# Side-chain changes in a minibinder against a Francisella tularensis helicase

The target is a DEAD/DEAH box helicase family protein from Francisella tularensis, represented by what may be a single domain: KTVLSAFDIASIIPKRCLFVVHRTNIAIKAQETFDKVISDKTLGLYTGGNITSAEYLFATVQTLKNSKVLANFKSIDFEYIIIDEVHHAEAESYKKVLAHFTPKFLLGMTA

The starting design is a minibinder of 68 residues: DLKELFSFMRKTRDKDKILKALKKYGLKIIEEEDDHLVAHFKSDNDDTYEIELYFPPGILIMILTNLN

Backbone model:
């Protein structure tokens, strides 16, 4: 899943991308995968224990769902949003995050 | 290849053009509706995926489901 998404972005390089997951280890692995295929963008984690500012941001829904955190982002800050396990039990948290943003492209992945 | 298809879909975001591309790349069309498309394809490791596409104004929403 993550490899397909990273490869897809390498074909078209959006200005900014947000990858939203429910676990920090998934965000770290996604960042590692993107780092192998994207070399001209800054990559960063946005999790409870790691807060960075970057062009490509790998975040947990638990961190992003906080209204004060969401207020730091404009609705158009990310052209691409990728949601892993989009039908997971955290559905309401994902809805809150997605209601804030208006990307050009939204990719959801599930099993 | 599927990378070219996905790149085209993101750049185009036009339902009719995307439908033609899905057929050109050999995906099995499951549903054709006014506001969405559903198709199936096989990945490199022979997993079957369902792809759902929705076209709100100015946005392409793509949902990929592993059916295996």
């Amino acid at each position: 899943k993550t490899v397909l998404s990273a490869f897809d972005i390498a074909s078209i390089i959006p200005k900014r991308c947000l990858f939203v997951v429910h676990r920090t280890n998934i965000a770290i692995k996604a960042q590692e995968t993107f780092d192998k295929v994207i070399s001209d963008k800054t990559l960063g984690l946005y999790t409870g224990g790691n807060i960075t500012s970057a062009e490509y941001l790998f975040a947990t829904v638990q961190t992003l769902k906080n209204s004060k955190v969401l207020a730091n982002f404009k609705s158009i800050d990310f052209e691409y949003i990728i949601i892993d396990e989009v039908h997971h039990a955290e559905a309401e948290s994902y809805k809150k995050v997605l209601a804030h943003f208006t990307p050009k492209f939204l990719l959801g992945m599930t099993a | 290849d599927l990378k070219e298809l996905f790149s085209f879909m993101r750049k185009t975001r036009d339902k009719d053009k995307i439908l033609k591309a899905l057929k050109k790349y050999g995906l099995k069309i499951i549903e054709e509706e006014d506001d969405h498309l559903v198709a199936h394809f096989k990945s490199d490791n022979d997993d079957t995926y369902e792809i759902e596409l929705y076209f709100p104004p100015g946005i392409l929403i793509m949902i990929l489901t592993n059916l295996n």

The site has two parts. Binder strand 4 pairs with a target strand, with binder L60, M62, L64 and N66 making backbone hydrogen bonds along target K104, L106, G108 and T110. Binder helix 1 lies against target L4, F7, D8, I12, Y80 and F105, a largely hydrophobic surface with one acidic residue.

All structures and effects on binding described here are computed estimates that have not been tested experimentally. Each variant is built on, and compared with, the best design so far, called the template. Changes always refer to binder residues.

## 1. R10A and Y54F

R10A with Y54F is a predicted winner for binding the target. Binder R10 forms a salt bridge and a hydrogen bond with target D8. Alanine gives these up, but stays against target Y80 and F105 and hydrogen-bonds to Y80 through its backbone, while binder K3 shifts from target F7 to D8. Position 54 has no stable target contact with either side chain, so a better fit at position 10 is the likelier, though unproven, explanation. Both changes enter the template.

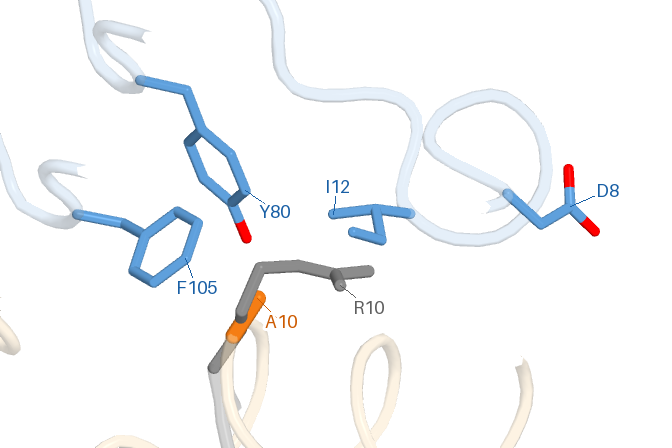
R10A beside target D8, I12, Y80 and F105, with the old side chain gray, the new one orange and target residues blue. Each close-up shows one of several predicted models, with close polar atoms joined by dashes; the text counts only contacts that most of the models share.

## 2. S43D and L64V

The computed outcome of S43D and L64V for engagement of the target is essentially no change. Valine keeps the backbone bonds to target G108 and T110 and trades packing on L107 for V3, perhaps an even exchange. Binder D43 only grazes target T2. Neither change is kept.

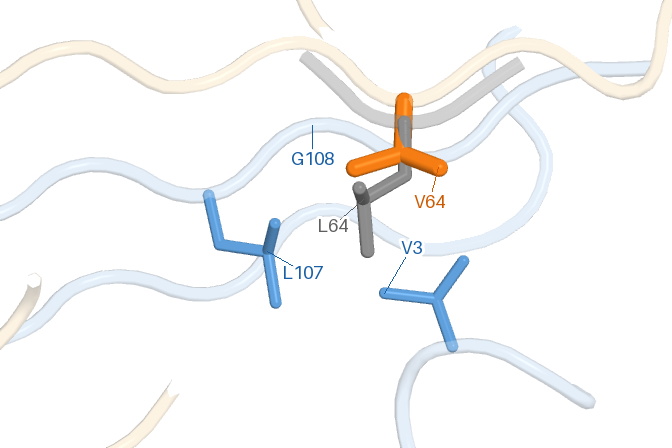
L64V with target V3, L107 and G108.

## 3. K3R, R13K and L60I

Checked in silico, K3R, R13K and L60I together look like a major downgrade. Binder residue 3 moves from target D8 to F7, and lysine at 13 loses most of arginine's contact with target K104. Isoleucine at 60 retains the strand bonds and the packing against target F105. These small shifts do not explain so large a loss, and the template stands.

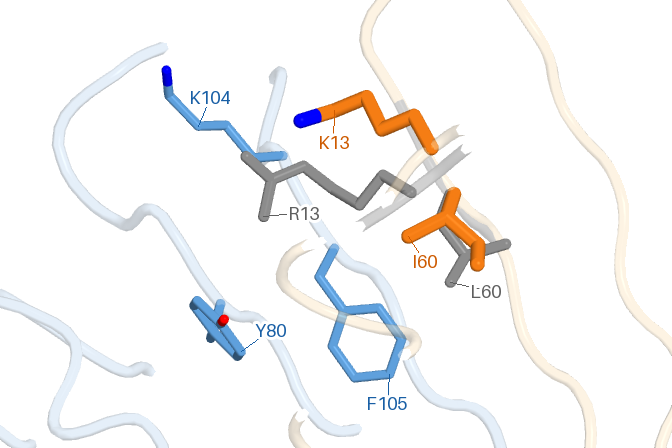
L60I and R13K with target Y80, K104 and F105.

## 4. K3R, F6Y and L60I

The model suggests that K3R, F6Y and L60I leave affinity far lower than before. Binder residues 3 and 6 swap partners, arginine taking target F7 and tyrosine target D8, while binder L64 loses target L107. Position 60 keeps its contacts. Suspicion falls on K3R or L60I, both shared with variant 3, but the two are not separated here.

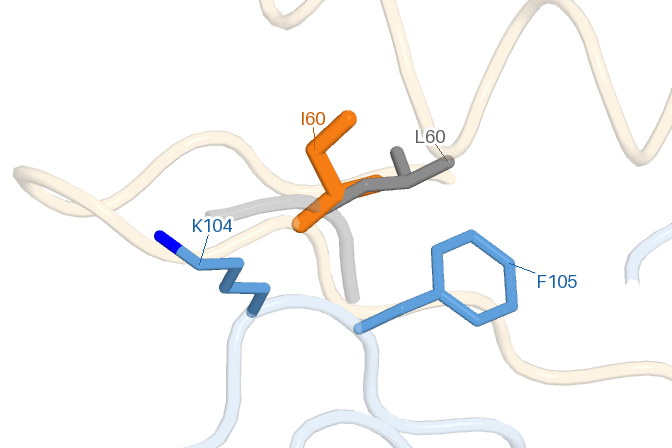
L60I with target K104 and F105.

## 5. I61Y and T65H

Set against the template, the I61Y and T65H variant is predicted to bind more weakly. Tyrosine rests on target L106 as isoleucine does, gaining no partner for its extra bulk. Histidine keeps little of threonine's contact with target T110, which may contribute to the loss. Both changes are discarded.

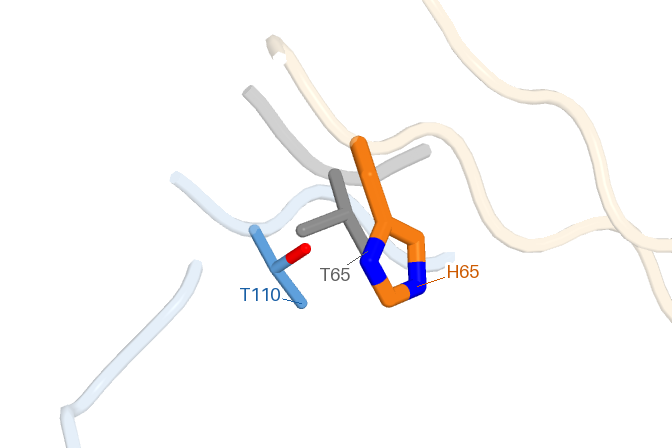
T65H with target T110.

## 6. K3R, K11R and I59R

For this binder, the combination of K3R, K11R and I59R is expected to help binding. Binder I59 hardly reaches the target, whereas arginine lies along target T102 and K104 and hydrogen-bonds to the backbone of P103. This plausibly outweighs residue 11 losing its packing on target I12. Binder R3 again moves to target F7, and its presence in an improved design points to L60I as the liability in variants 3 and 4. All three changes are carried forward.

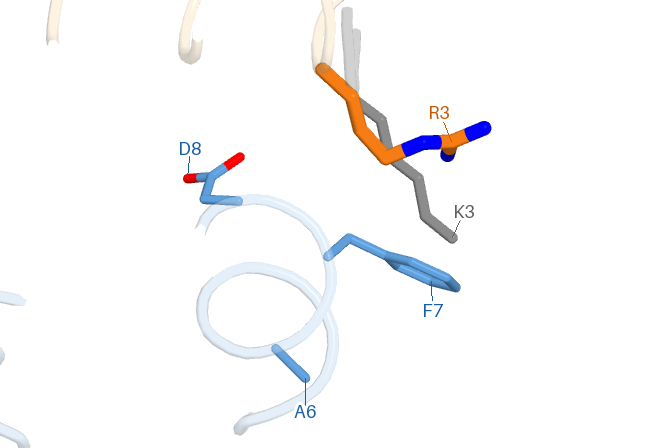
K3R with target A6, F7 and D8.

## 7. R13Q, L60F and I63H

The set R13Q, L60F and I63H is a predicted loser by a wide margin. Histidine gains packing on target G108 and M109 and a hydrogen bond to T110, and phenylalanine keeps leucine's partners. However, binder Q13 only skims the surface, binder A10 loses packing on target Y80, and binder R59 loses it on target T102 and K104. A bulky ring at 60 may displace these neighbors. The template is retained.

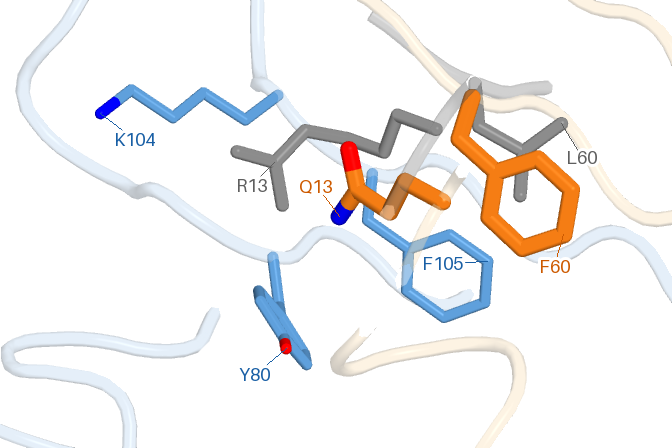
L60F and R13Q with target Y80, K104 and F105.

## 8. R11F and L60V

The modeled outcome of R11F and L60V for engagement of the target is a large loss. Phenylalanine gains contact with target I12, and valine still bonds to target K104 and L106 and touches F105, so the contacts offer no explanation. Like isoleucine, valine branches next to the backbone and may fit position 60 less well than leucine.

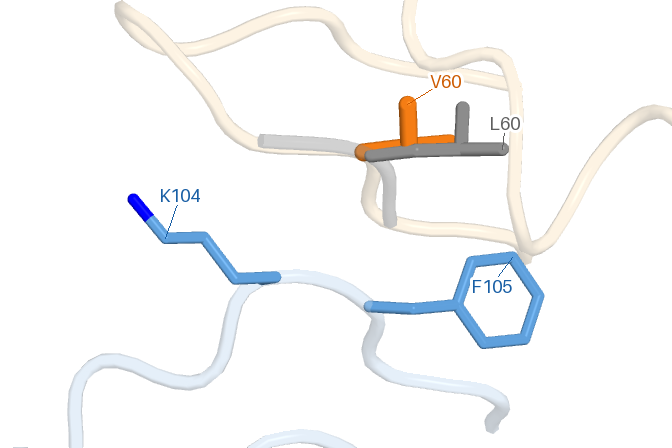
L60V with target K104 and F105.

## 9. M62Q and I63L

In silico, M62Q with I63L looks like a severe downgrade. Leucine at 63 makes somewhat fuller contact with target G108. Glutamine keeps methionine's partners, but places a polar amide against target F105 and L107. Burying that amide without a hydrogen-bond partner is a plausible cost, and the pair is dropped.

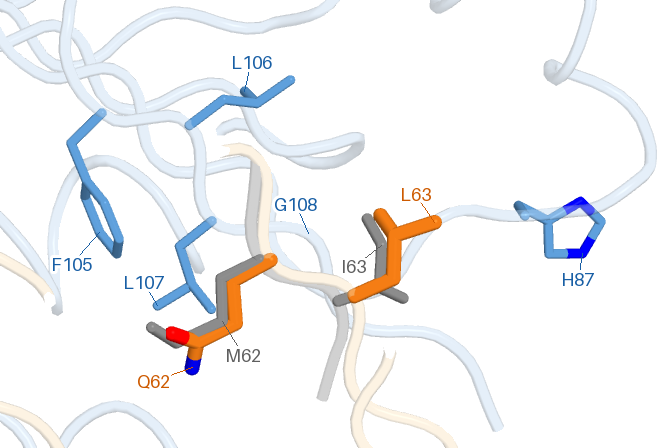
M62Q and I63L with target F105, L106, L107 and G108.

## 10. S7T and I63W

The model suggests that S7T and I63W leave affinity higher than before. Where isoleucine merely brushes target G108, tryptophan spans V86, L98, G108 and T110, probably burying more nonpolar surface. Threonine stays on target I12 and exchanges serine's hydrogen bond to target S11 for one to the backbone of D8.

Binder R3 also gains a salt bridge with target D8 and a hydrogen bond to the backbone of L4, although binder T65 loses packing on target T110. Both helix and strand gain contacts, so neither change can take sole credit. Both join the template.

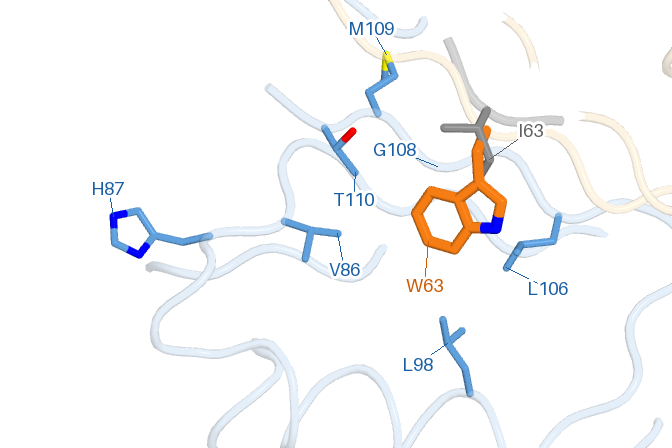
I63W with target V86, L98, G108 and T110 and their neighbors.

## 11. R11H and L60I

Compared with the template, the R11H and L60I variant is predicted to bind much more weakly. In this template, binder R11 hydrogen-bonds to both the side chain and the backbone of target S11, whereas histidine keeps only the packing on I12. Binder R3 and T7 also lose their bonds to the target backbone, and a new salt bridge from binder R13 to target E79 does not appear to compensate. L60I again accompanies a large loss without changing partners.

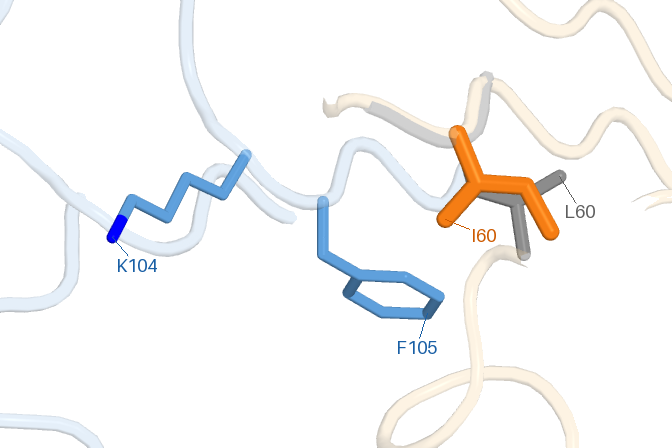
L60I with target K104 and F105.

## 12. T7R, A10V and M62W

Together, T7R, A10V and M62W are expected to hinder binding greatly. Tryptophan adds contact with target L4, but valine loses target F7 and the bond to Y80, and arginine bonds to target S11 in place of D8. Binder R3 and F6 also lose contacts. Three larger side chains may push the helix out of position, and none is kept.

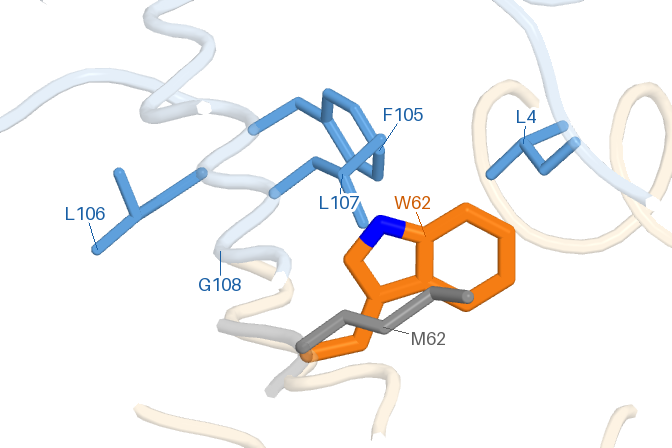
M62W with target L4, F105 and L107.

## 13. R13L, I61V and M62G

The trio R13L, I61V and M62G is a heavy loser in the predictions. Glycine preserves the strand bonds but has no side chain to cover target F105 and L107, and it generally destabilizes strands. Leucine at 13 largely leaves target K104 and F105, and binder R3 loses its salt bridge. Valine still meets target L106, making it the least likely cause.

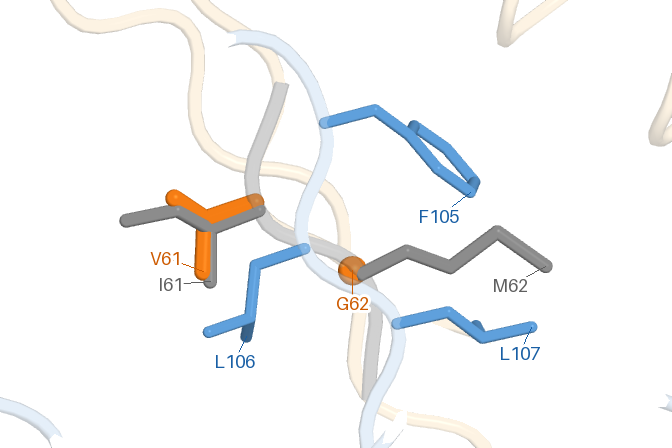
M62G and I61V with target F105, L106 and L107.

## 14. R3W and L60F

The computed outcome of R3W and L60F is a steep loss of engagement. Tryptophan lies against target L4 and F7 but lacks arginine's salt bridge to D8 and its bond to the L4 backbone. Binder T7 also disengages from target D8 and I12. Position 60 keeps its partners, but L60F featured in the loss in variant 7, so either change could be responsible.

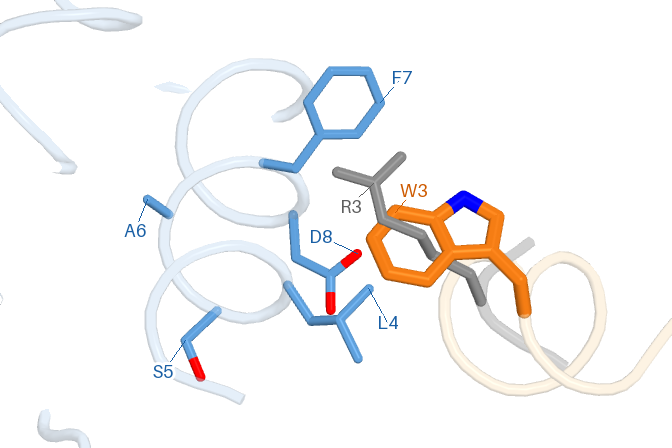
R3W with target L4, S5, A6, F7 and D8.

## 15. R59M, L64A and T65L

Assessed in silico, R59M, L64A and T65L look like a substantial downgrade. Methionine cannot donate the hydrogen bond to the backbone of target P103, alanine falls short of target L107 and M109, and leucine lacks the hydrogen bond that binder T65 makes to target T110. Binder R3 loses its salt bridge too. The large effect may be the sum of these losses.

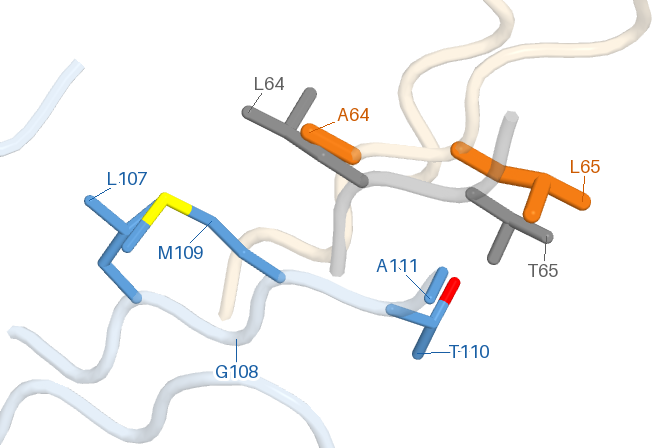
L64A and T65L with target L107 through A111.

## 16. L2S, R11Y and R59Y

The model suggests that L2S, R11Y and R59Y leave affinity far below the template's. The variant cannot be placed reliably on the target, so its contacts are unknown. In the template, binder L2 scarcely meets target A6, while the two arginines hydrogen-bond to target S11 and P103. Disruption of those bonds is only a conjecture.

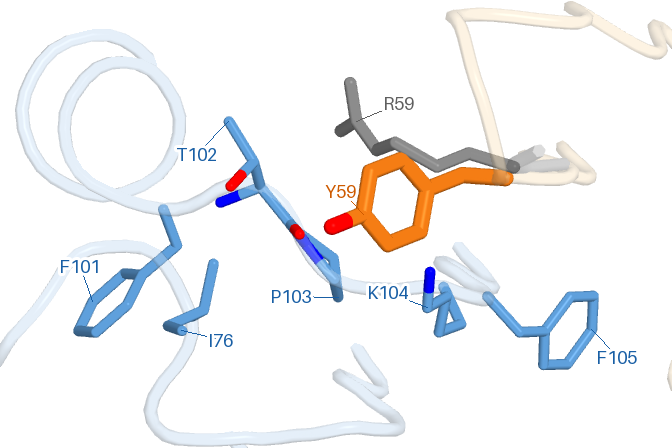
R59Y, with the variant superposed on the template's pose, near target T102, P103 and K104.

## 17. F6N and M62I

Relative to the template, the F6N and M62I variant is predicted to bind far more weakly. Asparagine replaces an aromatic contact on target A6 with glancing ones, and binder R3 and T7 lose hydrogen bonds, although binder L2 gains target V3. Isoleucine keeps methionine's partners. A loosened helix could explain the result, as could a poorer fit of the branched residue at 62.

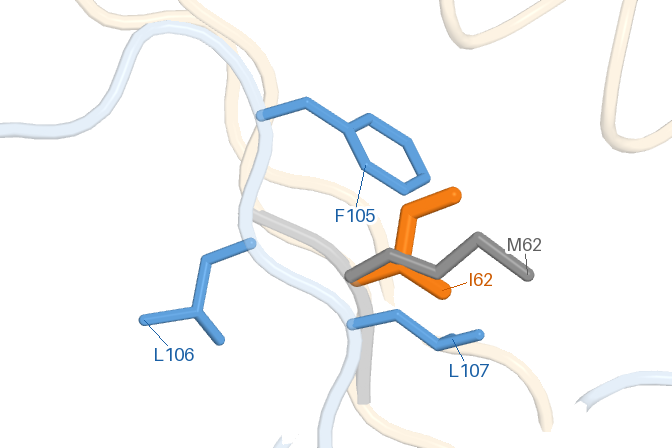
M62I with target F105, L106 and L107.

## 18. R11Y and R13L

For this binder, R11Y with R13L is expected to hinder binding. Tyrosine keeps target I12 and the backbone of S11 but loses the bond to that serine's side chain, while leucine keeps target F105 but loses K104. Binder R3 and R59 also give up some contact. The penalty is milder than in variant 16, suggesting that R11Y alone does not account for that result.

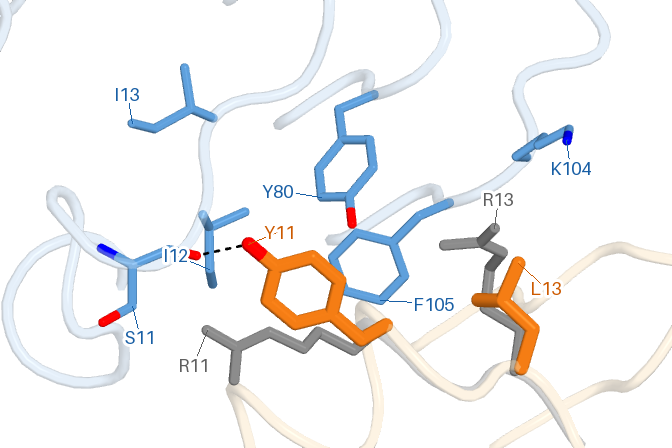
R11Y and R13L with target S11, I12, K104 and F105.

## 19. R3I, T7K and L64I

The combination of R3I, T7K and L64I is a predicted loser for binding. Isoleucine at 3 has no lasting target contact, forfeiting arginine's network around target D8. Lysine turns from target D8 and I12 to S11, and isoleucine at 64 keeps target L107 but loses M109. The lost arginine is a plausible main cause, though it is not isolated. The template stands.

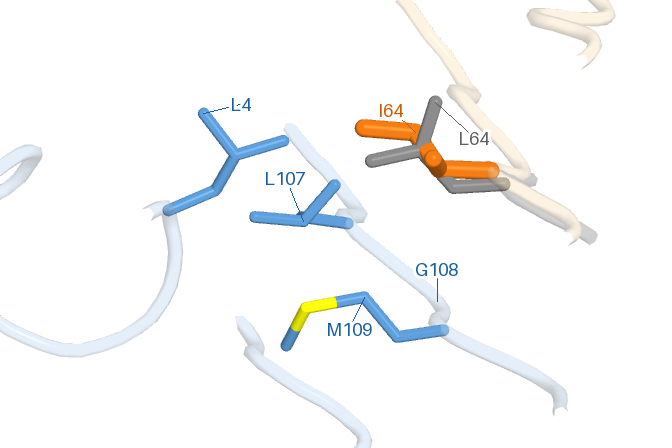
L64I with target L4, L107, G108 and M109.

## The best design and what the target favors

The best design overall is variant 10: DLRELFTFMARTRDKDKILKALKKYGLKIIEEEDDHLVAHFKSDNDDTYEIELFFPPGRLIMWLTNLN

It carries K3R, S7T, R10A, K11R, Y54F, I59R and I63W. Its interface is modeled with confidence, and it is predicted to bind far better than the starting design.

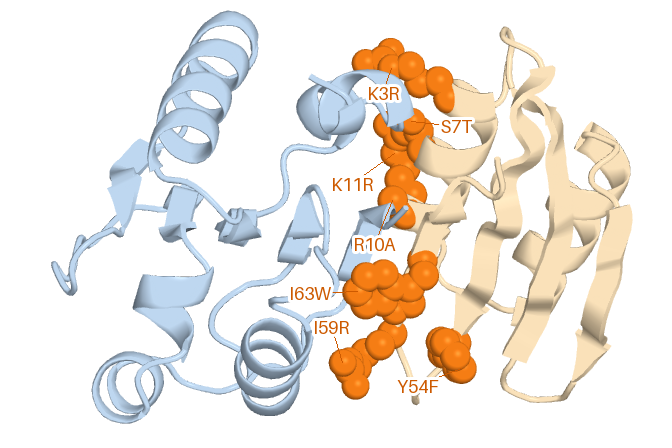
The whole final complex, with the target pale blue, the binder pale orange and side chains that differ from the start as orange spheres.

The predictions favor a binder strand paired with target K104 to T110, supported by a closely seated helix. Since every variant combines changes, preferences at single positions remain inferences. On the binder strand, they point to leucine at 60 against target F105, methionine at 62 over target F105 and L107, and a large aromatic residue at 63 that reaches target V86 and L98. Position 64 suits a medium-sized aliphatic side chain, with valine apparently tolerated in place of leucine. Binder I61 and T65 complete the strand's contacts, and arginine at 59 extends them to the backbone of target P103.

On the binder helix, the predictions favor arginine at 3 for target D8, phenylalanine at 6, a small hydroxyl-bearing residue at 7, alanine at 10 against target Y80 and F105, and arginine at 11 for target S11. No variant replacing binder R13, in the following loop, matches its template.

The changes to avoid most are substitutions at binder L60 and M62, all of which accompany large predicted losses even though the backbone bonds at those positions survive. Crowding the helix face or removing the arginines' hydrogen bonds also appears costly. In these models, strand pairing sets the binder's position, while the fit of the surrounding side chains seems to separate better designs from worse.